How does an antibody grip a surface crowded with negative charge? On this Citrobacter tail fiber assembly protein, the site combines a stretch rich in aspartate and glutamate with small nonpolar side chains on a helix and a nearby loop. Carboxylates are costly to take out of water, and here they sit right beside the surface a binder might bury.

The target: YKALFDAQGKGKIIKPDDNGYPVASEPVIDYVATAEAERTRRMSALTLRINRLVEAQDDGDITDSELAELAVLRECRTKLRRMDLSNAPDIDWPEVPGDVA

The starting antibody Fv: VH: QVQLQQSGAEVMKPGASVKISCKGTGYTSKKFGAEWVKQRPGHGLERIGEISPGRGKTNYNEKFRGKATFTADKSSKTAYMQLSSLTSEDSAVYYCARRDVWDPYKRYWGQGTSVTVSS VL: DVLMTQTPLSLPVSLGDQASISCRSSQSLSSWASVLLFEWYLQKPGQSPKLLIYKASSRASGVPDRFSGSGSGTDFTLKISRVEAEDLGVYYCFQNLFSIATFGGGTKLEIK

In silico complex, binder last:
Amino acid sequence: YKALFDAQGKGKIIKPDDNGYPVASEPVIDYVATAEAERTRRMSALTLRINRLVEAQDDGDITDSELAELAVLRECRTKLRRMDLSNAPDIDWPEVPGDVA
Amino acid sequence: QVQLQQSGAEVMKPGASVKISCKGTGYTSKKFGAEWVKQRPGHGLERIGEISPGRGKTNYNEKFRGKATFTADKSSKTAYMQLSSLTSEDSAVYYCARRDVWDPYKRYWGQGTSVTVSS
Amino acid sequence: DVLMTQTPLSLPVSLGDQASISCRSSQSLSSWASVLLFEWYLQKPGQSPKLLIYKASSRASGVPDRFSGSGSGTDFTLKISRVEAEDLGVYYCFQNLFSIATFGGGTKLEIK
Repeated sequence: YKALFDAQGKGKIIKPDDNGYPVASEPVIDYVATAEAERTRRMSALTLRINRLVEAQDDGDITDSELAELAVLRECRTKLRRMDLSNAPDIDWPEVPGDVA
Repeated sequence: QVQLQQSGAEVMKPGASVKISCKGTGYTSKKFGAEWVKQRPGHGLERIGEISPGRGKTNYNEKFRGKATFTADKSSKTAYMQLSSLTSEDSAVYYCARRDVWDPYKRYWGQGTSVTVSS
Repeated sequence: DVLMTQTPLSLPVSLGDQASISCRSSQSLSSWASVLLFEWYLQKPGQSPKLLIYKASSRASGVPDRFSGSGSGTDFTLKISRVEAEDLGVYYCFQNLFSIATFGGGTKLEIK
């Protein structure tokens, strides 16, 4: 039981063997699916920031600096949408100013 | 079409204040903000800061904090910059500018307002 | 407090020469995003500044193809393949770090 507990602490998966006993095994990592989830997270964060700036633009209350930021965020979102993730996990994610994640 | 028209040249004494206007015409928005730029002879262009058209949100480059004050009049589509405690270093041409709302890579410039501070 | 350093400050040329102007910033966005907010302006005597290049390399409407821009991060270059008389004036780089946008000091392109 200590060995199985230690294996879970190292990110291993506990699966039953042919006899139903718990054993530690290496996780199967789908790097492309993980990268797609990361793209979705980054796209959602960008969309939230874009929507706030679009609201300011629609209200006629947007500065020139904010128009520039909106343009950058839109370009970044387009780049993310079109990225080829087949080389996961080796992905060069675009960084944007003010992105803390 | 879209034009930014600035107030006329000013000749001022040291220690005075001056207020420059920038009016947008041909602009579809009811509200008007501006970005402000200083050009001294031989010193190039210096960004002063900006004001939003609606709520009057301002940003000043640090060099101009306390020197320049931005306001805007929503009803007249006019932005203003006031320069306080004038010195000979404030003698310059001052521009207002604004990015296009639909194509933020386009930029419109006012014709400039000359301020001369004579001692 | 971003510093934009242009070199040279003065660039004397003969008509038909190639000209090259450099701009270096002390602070930048990411190397990718820095390109999107990097611009070149030309100011002719007695006129307001006019946009020449946006997104570091894209020519503004009506700008001849003898103008080309390149660079990323902190280092950017404007090239003029064959200088004409209408190209004379002062060139400024500009980088928008959102609320802290800064012009370079300018490069005067003039006839020898």

Every structure and binding effect described here is computed, and none has been measured. H: and L: mark the antibody's heavy and light chains, target residues have no prefix, and numbering runs sequentially along each chain. The starting design serves as the current lead until a mutant displaces it.

What happens with proline in place of H:Val101 and arginine in place of H:Trp102? The pair is predicted to be neutral, so the lead stays. In CDR-H3, proline keeps valine's backbone hydrogen bond to Gln57 but no longer rests against that residue. Neither tryptophan nor arginine holds a lasting contact, so the added charge apparently goes unused.

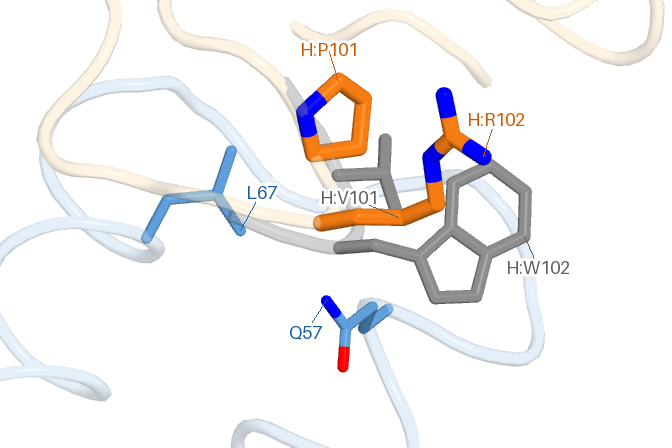
Proline for H:Val101 and arginine for H:Trp102 near Gln57 and Leu67, with old side chains gray, new ones orange and target residues blue. Here and below, any dashes link polar atoms that lie close in one sampled model; the text goes by what most predictions agree on, which may be fewer bonds.

How about lysine in place of H:Glu35 and methionine in place of L:Leu37? Predicted binding is weaker, and both are dropped. Lysine turns a repulsion with Asp64 into a salt bridge, but methionine loses leucine's contact with Val72. The antibody also shifts, bringing H:Glu50 close to Asp64 and loosening its hold on Ser65. Those costs may outweigh the new charge pair.

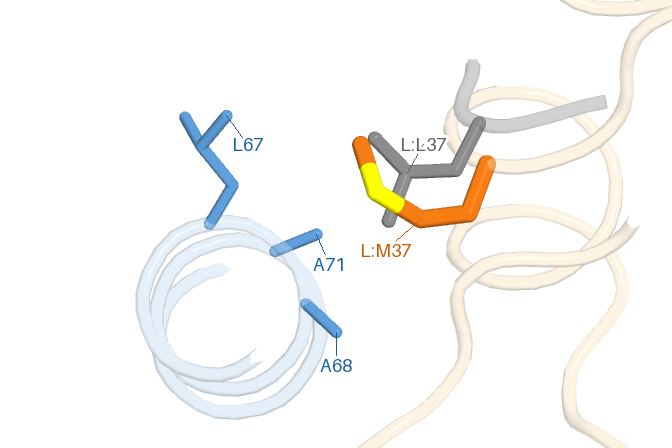
Methionine for L:Leu37 near Leu67, Ala68 and Ala71, with the old binder superimposed on the new pose.

What do glycine in place of H:Ser52 and phenylalanine in place of L:Leu97 do? They leave predicted binding about the same and are not kept. Glycine gives up serine's hydrogen bond to Asp61, while phenylalanine reaches Pro97, which leucine did not steadily touch. Loss and gain may cancel.

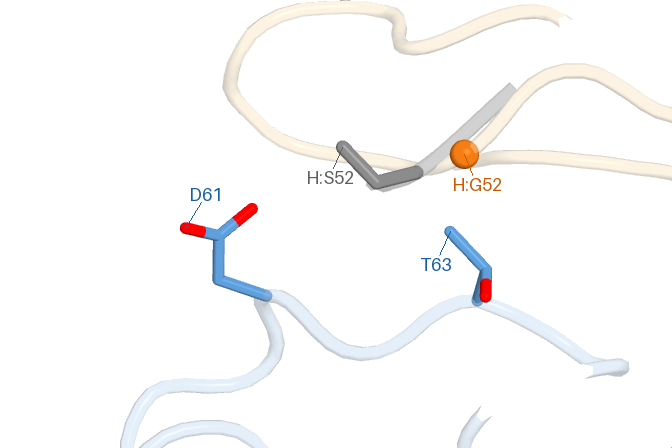
Glycine for H:Ser52, beside Asp61 and Thr63.

What follows from leucine in place of H:Glu50, histidine in place of H:Pro53 and methionine in place of H:Arg98? This mutant is predicted to impair binding severely and is discarded. In the lead, the glutamate hydrogen-bonds to Ser65 and the backbone of Asp64, the proline lies against Asp61, and the arginine grazes Asp64. Leucine's side chain cannot supply such bonds, but the mutant cannot be placed reliably on the target, so the cause remains open.

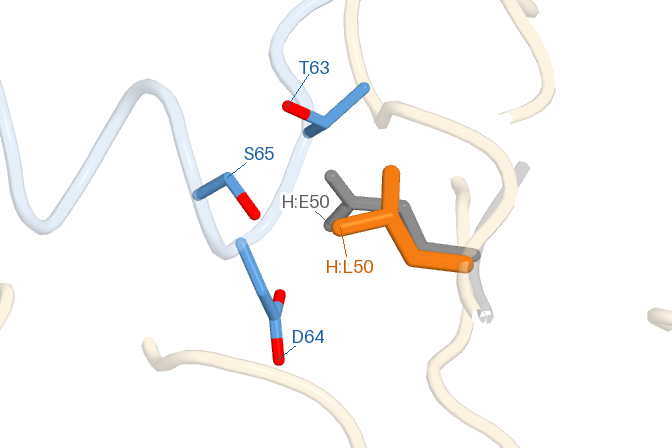
Leucine for H:Glu50 near Thr63, Asp64 and Ser65, with the mutant superimposed on the lead's pose.

And asparagine in place of H:Gly54, phenylalanine in place of H:Tyr105 and tryptophan in place of L:Leu37? Predicted binding is far weaker, and the lead stands. The original residues provide, respectively, a backbone hydrogen bond to Asp61, contact with Ala71, and packing against Ala68 and Val72. Tryptophan might be too bulky there, though no trustworthy model of the complex emerges to settle it.

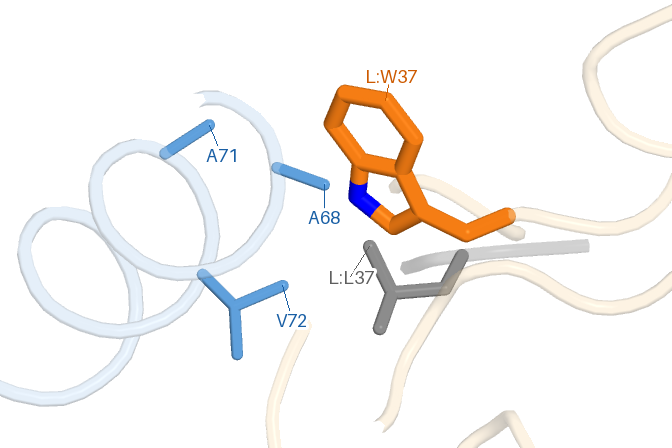
Tryptophan for L:Leu37, with Ala68, Ala71 and Val72.

What is the effect of glutamine in place of H:Arg55 and methionine in place of L:Phe98? It is predicted to be neutral, and neither is adopted. Glutamine stays against Asp61 without the salt bridge. Methionine retains Glu69 and Pro97 but loses Val72 and a backbone hydrogen bond to Ser65. Both positions seem to allow some latitude.

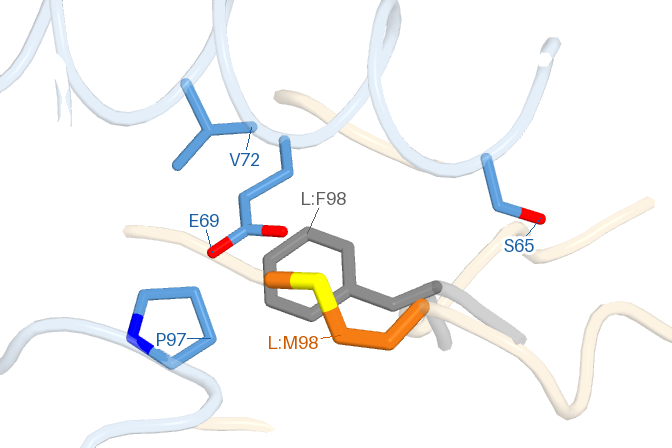
Methionine for L:Phe98, among Ser65, Glu69, Val72 and Pro97.

How does the antibody fare with alanine in place of H:Ser52, aspartate in place of L:Ser31 and isoleucine in place of L:Ala33? The trio is predicted to strengthen binding and becomes the current lead. Where L:Ala33 only brushed Glu95, isoleucine covers Val72 and Pro97. H:Ala52 touches Asp61 instead of hydrogen-bonding to it, H:Arg55 gains a salt bridge to Glu66, and L:Asp31, like the serine, has no stable partner. Burying more nonpolar surface is a plausible explanation, although no mutation is tested alone.

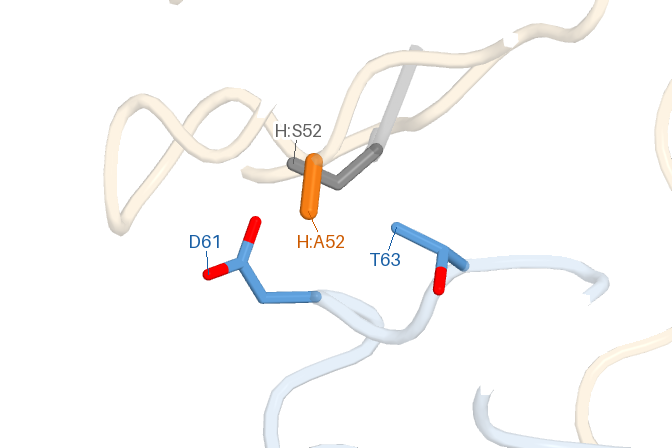
Alanine for H:Ser52, beside Asp61 and Thr63.

What about alanine in place of H:Gly33 with proline in place of H:Val101? Predicted binding is stronger, and both join the lead. Alanine's methyl group meets Asp61 and Thr63, whereas glycine hardly reached Gly60. Proline keeps the backbone bond to Gln57 and now leans on Gly60, while H:Lys31 gains a backbone hydrogen bond with Asp59. The same proline appeared in a neutral mutant earlier, so the gain may depend on the alanine or the changed surroundings.

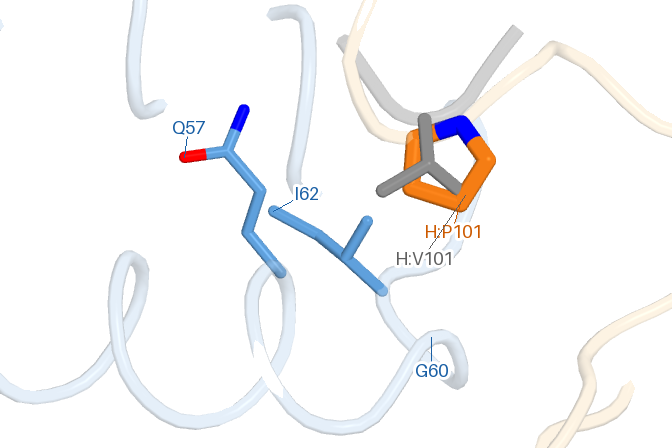
Proline for H:Val101, with Gln57, Gly60 and Ile62.

What comes of asparagine in place of H:Lys57 and tyrosine in place of L:Ile33? They are predicted to weaken binding and are set aside. Asparagine forfeits the salt bridge to Glu66, and tyrosine occupies isoleucine's spot on Val72 and Pro97. Elsewhere, a salt bridge between H:Arg47 and Asp64 disappears. Lost charge pairing or a poorer fit of the larger ring could contribute.

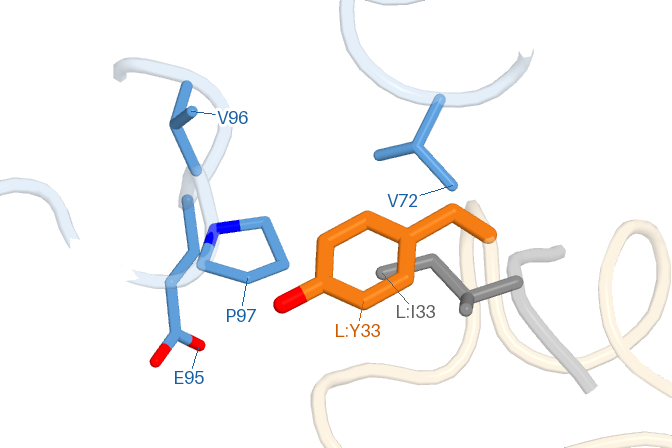
Tyrosine for L:Ile33, with Val72, Glu95, Val96 and Pro97.

What if there is isoleucine in place of H:Lys57 and tyrosine in place of H:Trp102? Predicted binding hardly changes, and the lead remains. The Glu66 salt bridge goes again. The tryptophan by now lies against Gln57 and Asp58, and tyrosine keeps the former contact while hydrogen-bonding to the latter. Either that bond compensates or the bridge matters little.

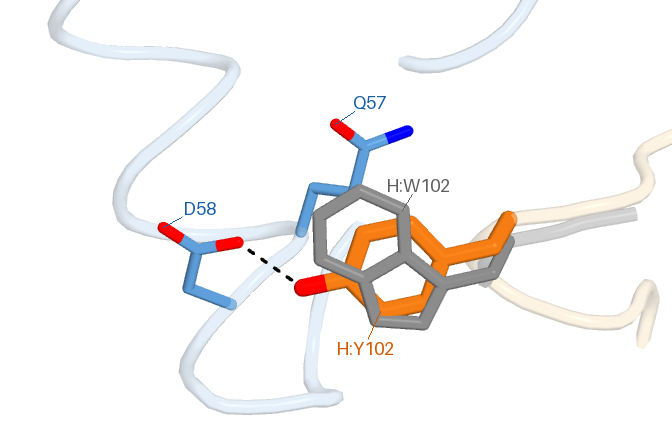
Tyrosine for H:Trp102, next to Gln57 and Asp58.

How does serine in place of H:Lys31 combine with tyrosine in place of H:Trp102? This pairing is also predicted to be neutral and is not retained. Serine exchanges the Asp59 salt bridge for a hydrogen bond to Asp61 and preserves the backbone bond to Asp59. Tyrosine again bonds to Asp58. Uncharged hydrogen-bond donors appear able to serve along this acidic edge.

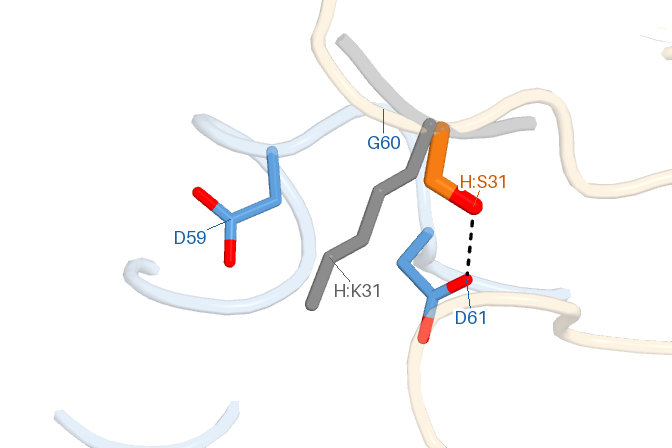
Serine for H:Lys31, alongside Asp59, Gly60 and Asp61.

What do aspartate in place of H:Pro104 and leucine in place of L:Asn96 bring? Together they are predicted to be deleterious, so neither goes forward. Aspartate keeps proline's contact with Leu67 and adds a hydrogen bond to Gln57. Leucine presses on Asp64, where asparagine offered hydrogen bonds, and loses Ala68. Covering a carboxylate with hydrocarbon may be costly, as may adding negative charge near an acidic target.

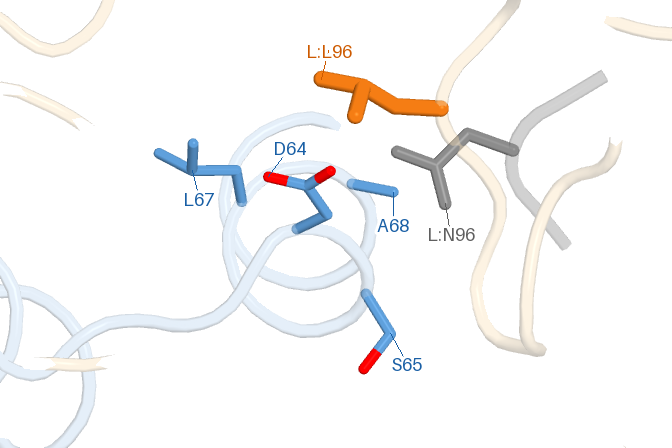
Leucine for L:Asn96, with Asp64, Ser65, Leu67 and Ala68.

Where do valine in place of H:Gly54 and alanine in place of both H:Asp100 and H:Pro101 take the design? They are predicted to impair binding, leaving the lead unchanged. Valine engages Asp61 more fully than glycine, but the alanines give up a faint touch on Leu67 and proline's contact with Gly60. H:Lys31 also lets go of Asp59. Replacing glycine and proline alters backbone preferences, so loop shape may be involved.

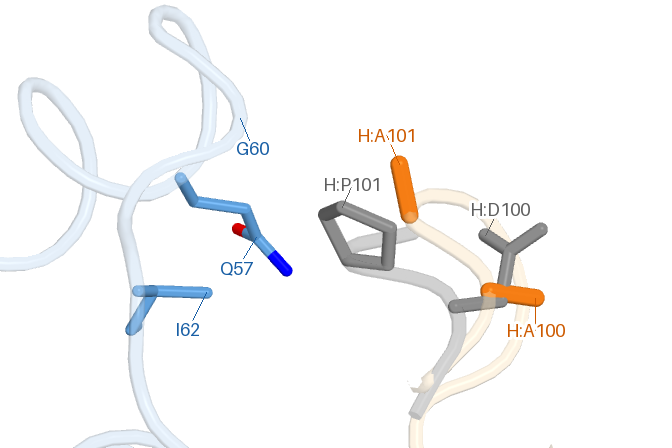
Alanines for H:Asp100 and H:Pro101, near Gln57, Gly60 and Ile62.

What results from tyrosine in place of H:Lys31, lysine in place of H:Arg55 and histidine in place of L:Ser99? Predicted binding weakens, and the mutant is dropped. The antibody shifts, with tyrosine meeting Ile62, Asp64 and Leu67 instead of Asp59 and Asp61. The new lysine lacks arginine's salt bridges to Asp61 and Glu66, and histidine loses serine's bond to the Ala101 backbone. The new contacts apparently fail to repay the disruption.

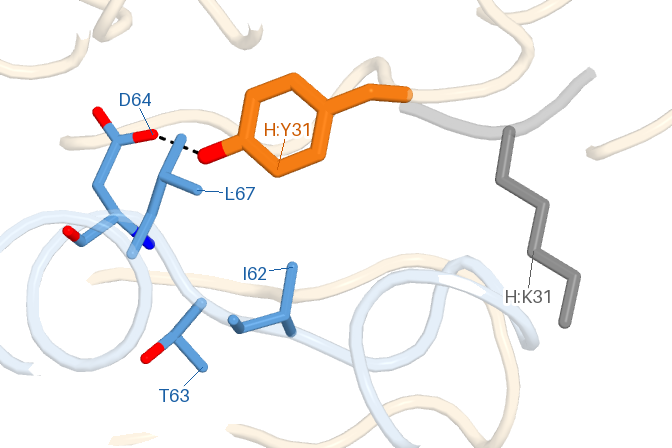
Tyrosine for H:Lys31 near Ile62, Thr63, Asp64 and Leu67, with the old binder superimposed on the new pose.

What happens with asparagine in place of H:Arg107 and arginine in place of L:Phe94? The pair is predicted to improve binding and takes the lead. Asp64 changes partners, losing its salt bridge to H:Arg107 and forming one with L:Arg94, where phenylalanine made only glancing contact. L:Asn96 also stops hydrogen-bonding to Asp64. The new arginine may be better placed, but the contacts alone do not explain the gain.

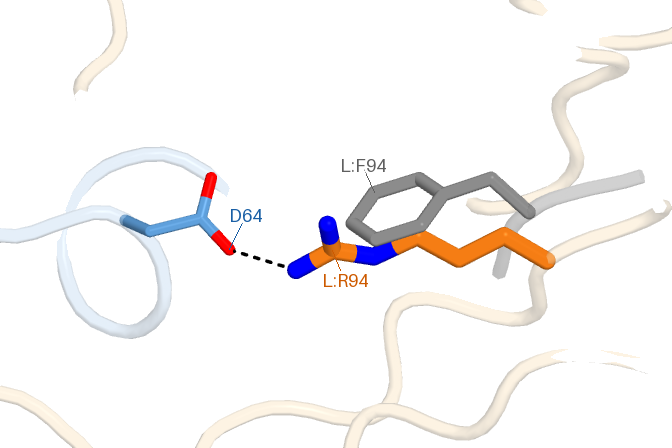
Arginine for L:Phe94, next to Asp64.

That mutant is the best design overall, with predicted binding far stronger than at the start and a confidently modelled interface. It carries H:Ala33, H:Ala52, H:Pro101, H:Asn107, L:Asp31, L:Ile33 and L:Arg94.

Its sequence: VH: QVQLQQSGAEVMKPGASVKISCKGTGYTSKKFAAEWVKQRPGHGLERIGEIAPGRGKTNYNEKFRGKATFTADKSSKTAYMQLSSLTSEDSAVYYCARRDPWDPYKNYWGQGTSVTVSS VL: DVLMTQTPLSLPVSLGDQASISCRSSQSLSDWISVLLFEWYLQKPGQSPKLLIYKASSRASGVPDRFSGSGSGTDFTLKISRVEAEDLGVYYCRQNLFSIATFGGGTKLEIK

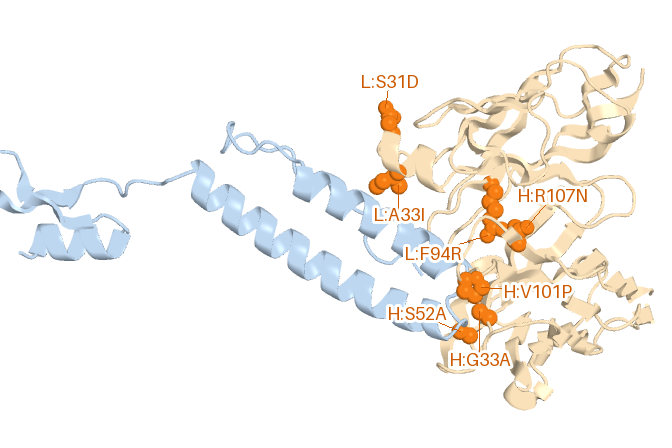
The final complex, with the target pale blue, the binder pale orange and side chains that differ from the start as orange spheres.

For this target, the predictions favor polar and positive partners along the acidic stretch: L:Arg94 and H:Arg99 at Asp64, H:Arg55 at Asp61 and Glu66, and H:Glu50 hydrogen-bonding to Thr63 and Ser65. The salt bridges of H:Lys31, H:Arg55 and H:Lys57 look more negotiable, since each is lost in a neutral mutant. Compact H:Ala33 and H:Pro101 fit closely around Gly60 and Asp61.

Over Ala68, Val72 and Pro97, the predictions favor a hydrophobic cover, supplied by L:Trp32, L:Ile33, L:Leu36, L:Leu37 and L:Phe98. The cautions come from combined mutations and are therefore tentative: avoid large aromatics in place of L:Ile33 or L:Leu37, nonpolar replacements for H:Glu50 or L:Asn96, and changes that shift the whole antibody, even when they offer a new salt bridge.